Substitutions in a nanobody against a Marinobacterium anti-sigma regulatory factor

The target is an anti-sigma regulatory factor (Ser/Thr protein kinase) from Marinobacterium: MSDLSLSRGAERSLQIANRHSEIPRMSLWLEQALSDMGVPSAVRFKFDLSANEAVTNIIDYAFSDERGHQIDLQLTLAGGELSLEIIDDGRAFNPLEFEAEPIPVRLEDATPGGLGVKLIRHYMDRCDYRRKDDVNHLVLVCGL

The starting binder is a nanobody (VHH): EVQLVESGGGLVQAGGSLRLSCVASGITIGSDVLAWYRQPPGNERDWVATIFGTKTYYADSVKGRFTVSRDNAKNTLYLQMNSLEPEDTATYYCWDIDAEIWGQGTLVTVSS

Computed backbone of the complex, before any changes:
């Protein structure tokens, strides 16, 4: 591993518990890591919003218990391409197959949820999911 | 049919404040990702702010001075602009990512 982590580094990682209370910690980490990599604010918000939606879905749907599961995040900048890999040991769950419901017609039905995949696909240039060795891997990619 | 209409622009002196509104019709914006963009004269359209649920995001150039908010009962997106500078002069547009539509814009001119 190179000792260049104090400059504009190419990799950052974080591990969080599978609880909603960890999402603010993820957002703070992501903002700092992307800022350190020189990523403009217009791109930084896209990743935070997409990561928040993806991780919320993983927490809500990939685990059937409250046991100490972990979600690993790895951020990489290489060749002008920014990628975030989100790794969990939950049951097989692809957040990219979770489609949002149509926009509600009535205001009393204007509840949150169901928009995460559409939002992720809108902001990211590429989204990939694979299940390997009982581990879910979601990769979100955006060019600079 | 589906429309976003901005209003509240105008001429204001540096240091002043304005509140922009974007009223949606034909859709319910309550759960949508909504954004403000601005286009300075002779320049490209720049991102200003985004709101989704309780999450808000701001361009570095406006952080601390601008506040985006939403009133779901009025189906309206707001941009409160404080401590305005001449560099904030632009046509301001709202955008709804879910409906993939832009408003028509409202001109803000900040004089020295």
């Amino acid at each position: 591993m190179s000792d260049l982590s104090l400059s504009r580094g190419a990799e950052r990682s974080l591990q969080i518990a599978n609880r909603h209370s960890e999402i603010p910690r993820m957002s703070l980490w992501l903002e700092q890591a992307l800022s350190d990599m020189g990523v403009p604010s217009a791109v930084r918000f896209k990743f935070d919003l997409s990561a928040n939606e993806a991780v919320t879905n993983i927490i809500d749907y990939a685990f059937s218990d409250e046991r100490g599961h972990q979600i690993d995040l790895q951020l990489t900048l290489a060749g002008g391409e920014l990628s975030l890999e989100i790794i969990d040991d939950g049951r097989a769950f692809n957040p990219l197959e979770f489609e949002a419901e149509p926009i509600p017609v009535r205001l009393e039905d204007a509840t949150p949820g169901g928009l995460g995949v559409k939002l992720i696909r809108h902001y990211m240039d590429r989204c990939d999911y694979r299940r390997k060795d009982d581990v879910n891997h979601l990769v979100l990619v955006c060019g600079l | 049919e589906v429309q976003l209409v901005e209003s509240g622009g105008g001429l204001v002196q540096a240091g002043g404040s304005l509140r922009l509104s974007c009223v949606a019709s034909g859709i319910t914006i309550g759960s949508d990702v909504l954004a403000w963009y601005r286009q300075p004269p002779g320049n490209e359209r720049d991102w200003v702010a985004t709101i989704f649920g309780t999450k808000t995001y701001y361009a570095d150039s406006v952080k601390g001075r601008f506040t985006v908010s939403r009133d779901n009962a009025k189906n309206t997106l707001y941009l409160q602009m404080n401590s305005l500078e001449p560099e904030d002069t632009a046509t301001y547009y709202c955008w709804d990512i879910d409906a993939e539509i832009w408003g028509q814009g409202t001109l803000v001119t900040v004089s020295s």

The site lies on target helices. It combines hydrophobic residues (Ala42, Phe45, Leu49, Leu115, Leu119, Tyr123) with polar and charged ones, including Ser41, Arg44, Asp48, Asn52, Glu53, Lys118 and His122. Numbering is sequential along each chain and follows no antibody scheme.

All structures and effects on binding described here are computed, not measured. Each mutant is compared with the template, the best design up to that point, which is initially the starting nanobody.

Thr50Ser, in CDR2, is predicted to be neutral. Serine rests against target Phe45 as threonine does, so the threonine methyl group appears to add little. The template keeps Thr50.

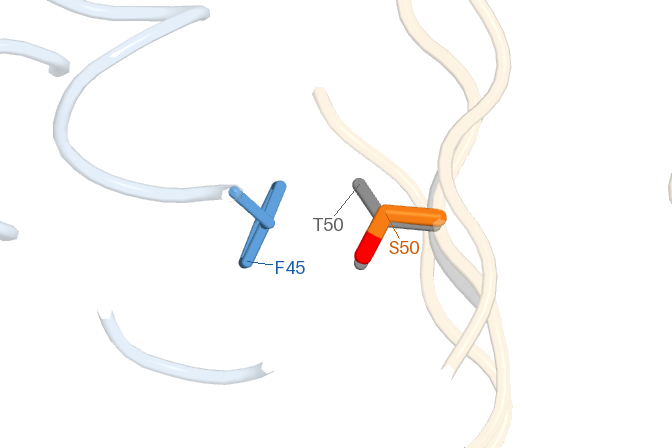
Thr50Ser beside target Phe45, with the old side chain in gray, the new one in orange and target residues in blue. Here and below, any dashes link polar atoms that lie close in one sampled model; the text goes by what most predictions agree on, which may be fewer bonds.

Lys55Glu, in CDR2, gives a large predicted loss. Binder Lys55 forms a salt bridge with target Glu53, whereas the mutant cannot be placed reliably on the target. A likely cause is repulsion, since the substitution brings a negative charge toward an acidic patch. Lys55 stays.

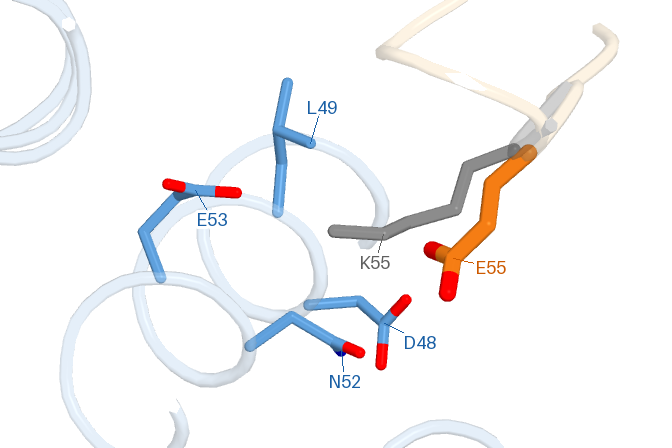
Lys55Glu laid onto the template's pose, with target Asp48, Leu49, Asn52 and Glu53.

With Phe52Tyr, in CDR2, the modelled interaction gets stronger. Phenylalanine lies against target Leu49, Glu53, Leu115 and Leu119. Tyrosine gives up the Leu115 contact, keeps the others and adds a hydrogen bond to Glu53. A ring tipped with a hydroxyl seems to suit this boundary between leucines and a carboxylate better than a bare ring does. This mutant becomes the template.

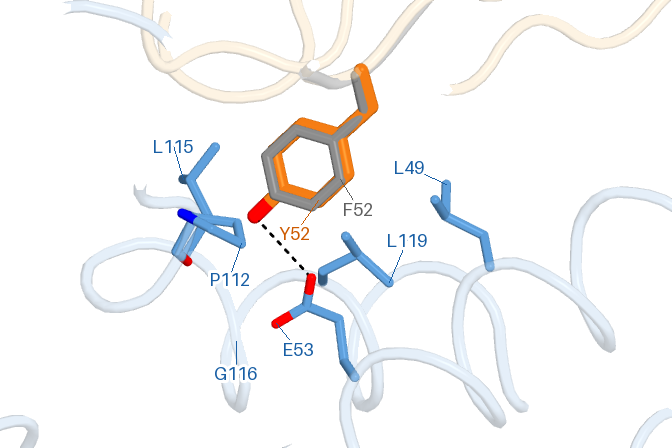
Phe52Tyr among target Leu49, Glu53, Leu115 and Leu119.

Tyr57Phe, in CDR2, is predicted to be strongly deleterious. Binder Tyr57 sits against target Phe45, Asp48 and Leu49 and hydrogen-bonds to Asp48, while the mutant has no dependable modelled placement. Only the hydroxyl is removed, which suggests that its hydrogen bond helps anchor the nanobody. Tyr57 is retained.

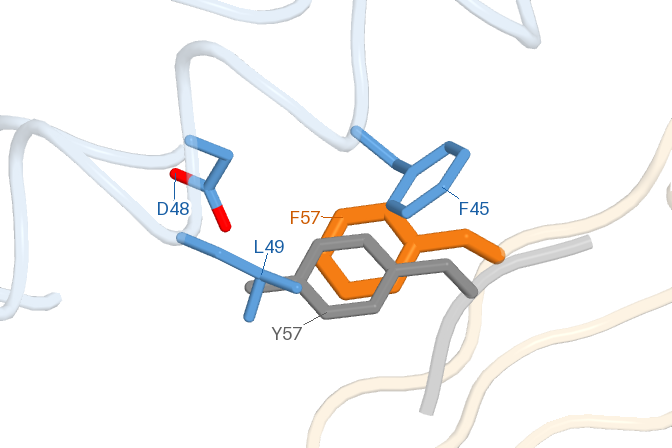
Tyr57Phe with target Phe45, Asp48 and Leu49.

Combining Val33Met in CDR1 with Thr50Phe and Tyr52Trp in CDR2 makes the modelled interaction much weaker. In the template, Val33 touches target Leu49 and Leu119, Thr50 meets target Phe45, and Tyr52 hydrogen-bonds to target Glu53. The mutant yields no trustworthy complex. Every new side chain is larger, so crowding is plausible, but no single substitution can be blamed. None is kept.

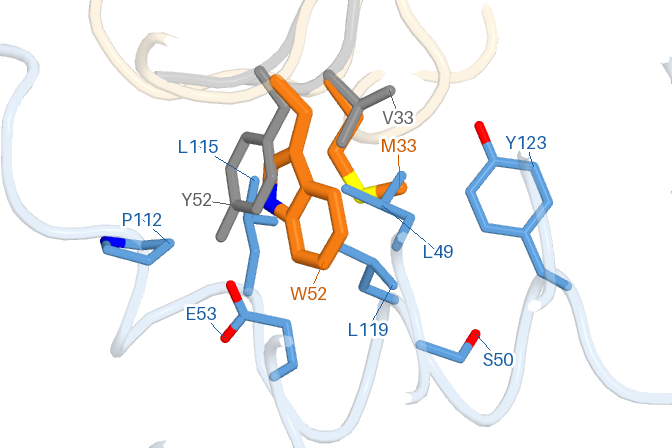
Tyr52Trp and Val33Met laid onto the template's pose, near target Leu49, Glu53, Leu115, Leu119 and Tyr123.

Trp95Tyr, in CDR3, brings a predicted loss. Tryptophan leans on target His122, while tyrosine finds no consistent partner. Binder Ile97 also loses its contact with target Tyr123, and binder Asp98 its contact with target Leu115. The large indole may both reach the target and help position the rest of the loop. Trp95 stays.

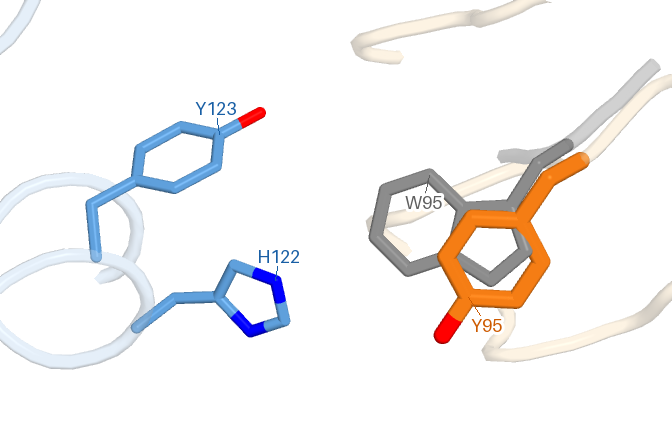
Trp95Tyr beside target His122 and Tyr123.

Gly30Ala in CDR1, together with Gly53Arg and Tyr57Phe in CDR2, is predicted to be strongly deleterious. Neither glycine has a stable target contact, nor does the new alanine, and the arginine only grazes target Glu53, Thr111, Gly113 and Gly114. Binder Phe57 still lies against target Phe45, Asp48 and Leu49 but cannot make the hydrogen bond. New contacts from binder Val33 to target Leu115 and from binder Lys55 to target Ser27 do not compensate. Given its effect alone, Tyr57Phe could account for the loss, though the other substitutions may contribute. The template is unchanged.

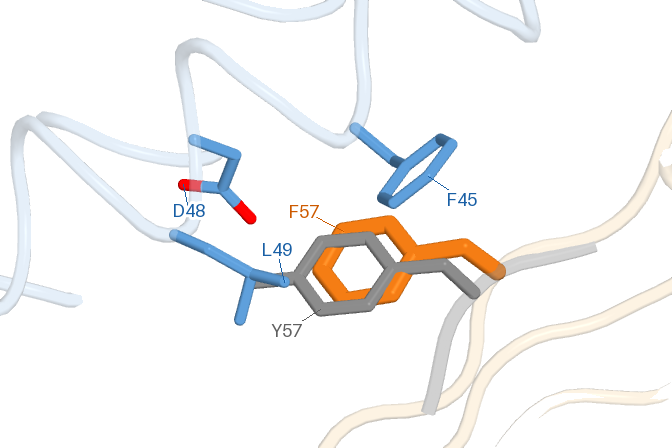
Tyr57Phe in the combined mutant, with target Phe45, Asp48 and Leu49.

Tyr52Ile, in CDR2, produces a large predicted loss. Tyrosine fits against target Leu49, Glu53 and Leu119 and hydrogen-bonds to Glu53; isoleucine only brushes the leucines. Its shorter, beta-branched side chain probably cannot reach far enough to fill the space. The template keeps Tyr52.

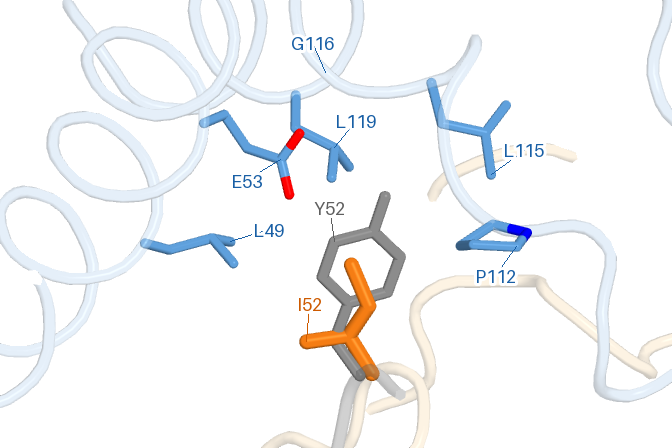
Tyr52Ile among target Leu49, Glu53, Leu115 and Leu119.

With Trp95Leu, in CDR3, the modelled interaction gets much weaker. Leucine, like tyrosine, fails to hold the contact with target His122. Hydrophobicity alone therefore seems insufficient, and the broad, flat tryptophan ring is probably what suits this position. Trp95 is retained.

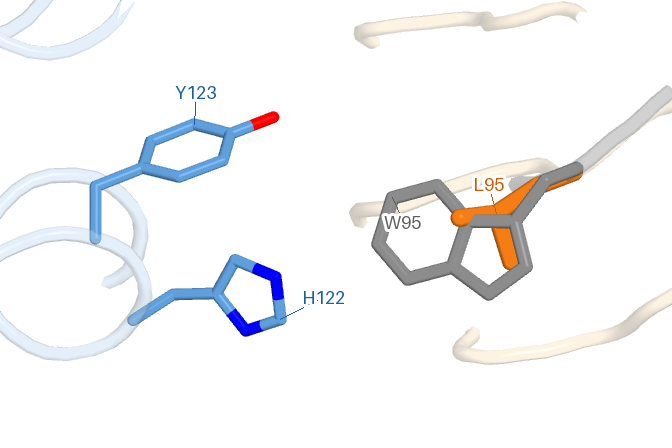
Trp95Leu beside target His122 and Tyr123.

Ile97Leu, in CDR3, is predicted to be beneficial. Isoleucine contacts target His122 and Tyr123, whereas leucine contacts target Leu119 and His122. Binder Glu100 also gains a salt bridge with target Lys118. The side chains are isomers, so shape is the likely explanation: branching farther from the backbone may let the loop settle better against the helix. Leu97 joins Tyr52 in the template.

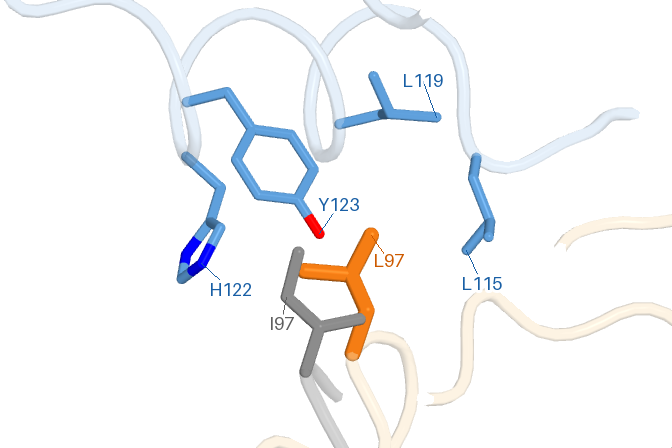
Ile97Leu with target Leu115, Leu119, His122 and Tyr123.

Tyr52Met, in CDR2, leaves the modelled interaction about the same. Methionine loses the hydrogen bond to target Glu53 but stays in full contact with target Leu49 and Leu119, which isoleucine does not. The bond thus appears dispensable when a long, flexible side chain fits the leucines well. Tyr52 remains in the template.

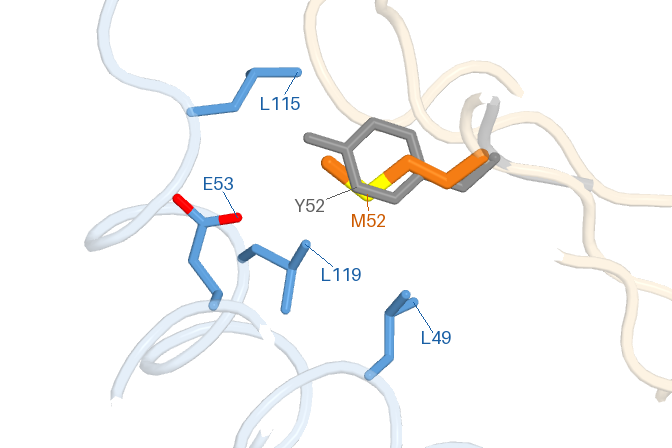
Tyr52Met among target Leu49, Glu53, Leu115 and Leu119.

Ile29Val in CDR1, Lys55Leu in CDR2 and Asp98Glu in CDR3 together give a predicted gain. Binder position 29 has no persistent target contact before or after. In this template, Lys55 hydrogen-bonds to target Asn52 instead of pairing with target Glu53, and leucine rests against that same asparagine, so a positive charge is apparently not required. Binder Glu98 keeps the aspartate's backbone hydrogen bond to target Lys118 but loses its salt bridge to that lysine and its contact with target Leu115. These contacts do not explain the gain, and no substitution can be credited alone. All three enter the template.

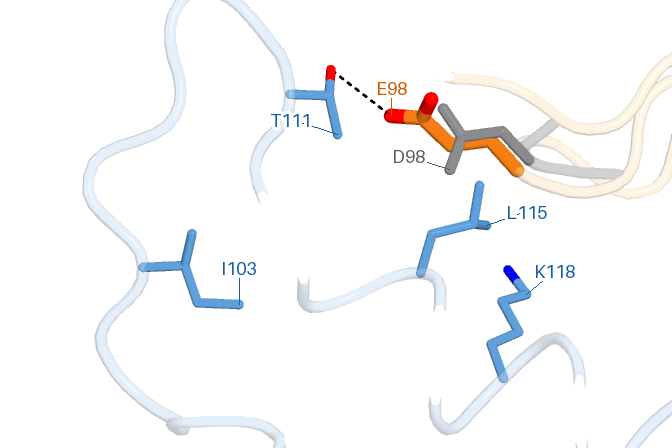
Asp98Glu with target Ile103, Thr111, Leu115 and Lys118.

Ser31Gly in CDR1, with Tyr52Gly and Tyr57Asn in CDR2, is predicted to be strongly deleterious. Binder Ser31 only skims target Leu115, but the tyrosines cover target Phe45, Leu49, Leu115 and Leu119 and hydrogen-bond to target Asp48, Glu53 and the Leu49 backbone. The mutant has no convincing position on the target. Removing both rings is the probable cause, although the effects are not separated. The template stands.

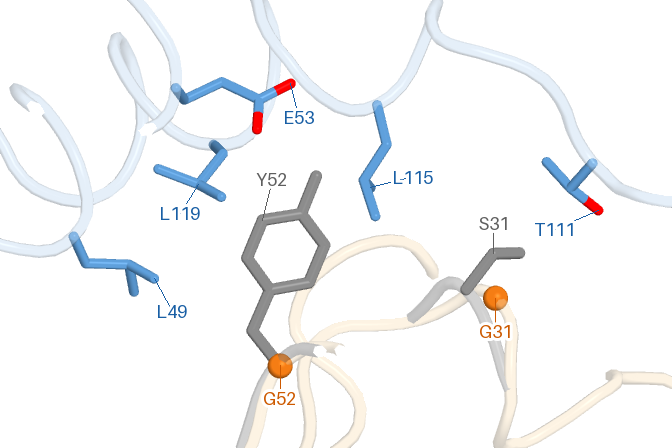
Tyr52Gly and Ser31Gly laid onto the template's pose, with target Leu49, Glu53, Thr111, Leu115 and Leu119.

Ser31Glu, in CDR1, is predicted to be neutral. Serine makes glancing contact with target Leu115, and glutamate adds equally light contacts with target Ala110 and Thr111. The position seems peripheral enough to accept a charge without profiting from it. Ser31 stays.

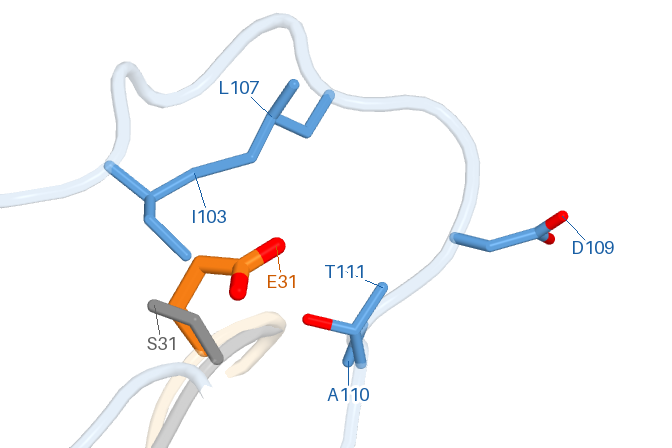
Ser31Glu with the old binder laid onto the new pose, near target Ile103, Leu107, Asp109, Ala110 and Thr111.

Thr28His, in CDR1, makes no appreciable predicted difference. Threonine has no regular contact with the target, and histidine just reaches target Leu107, probably too lightly to matter. The template keeps Thr28.

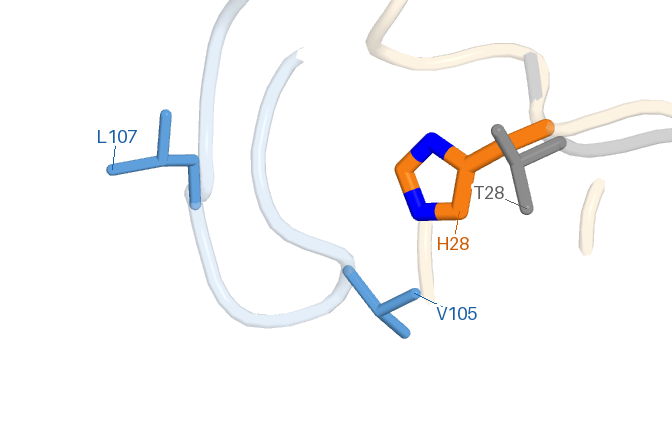
Thr28His with the old binder laid onto the new pose, near target Val105 and Leu107.

The best design overall carries Ile29Val, Phe52Tyr, Lys55Leu, Ile97Leu and Asp98Glu. It shows a large predicted gain over the starting nanobody, and its interface is modelled with confidence.

Its sequence is: EVQLVESGGGLVQAGGSLRLSCVASGITVGSDVLAWYRQPPGNERDWVATIYGTLTYYADSVKGRFTVSRDNAKNTLYLQMNSLEPEDTATYYCWDLEAEIWGQGTLVTVSS

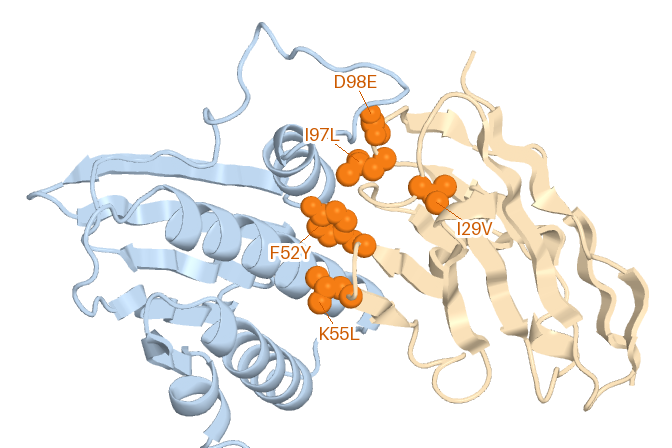
The whole final complex, with the target in pale blue, the binder in pale orange and side chains that differ from the start as orange spheres.

Against this target, the predictions favor a binder that covers the hydrophobic helix surfaces and offers partners to the charged residues beside them. In CDR2, they favor tyrosine at position 57, with its ring against target Phe45 and Leu49 and its hydroxyl available to target Asp48. Binder position 52 appears to need enough reach to meet target Leu49 and Leu119: tyrosine does so while bonding to target Glu53, and methionine serves about equally well. Binder position 50 accepts threonine or serine, and position 55 accommodates leucine, at least in the combination tried.

In CDR3, the predictions favor Trp95 against target His122 and Leu97 against target Leu115, Leu119 and His122, with binder Glu98 and Glu100 engaging target Lys118. Elsewhere, binder Val33 meets target Leu119 and Tyr123, framework Trp47 covers target Ser41, Ala42 and Phe45, and framework Asp60 forms a salt bridge with target Arg44, though none of these three is tested alone.

The changes to avoid in the binder, according to the predictions, are removing the Tyr57 hydroxyl, placing glutamate at 55, shortening residue 52 to isoleucine, shrinking Trp95, and enlarging positions 33, 50 and 52 together. Light extra contacts from CDR1 positions 28 and 31 bring no predicted benefit.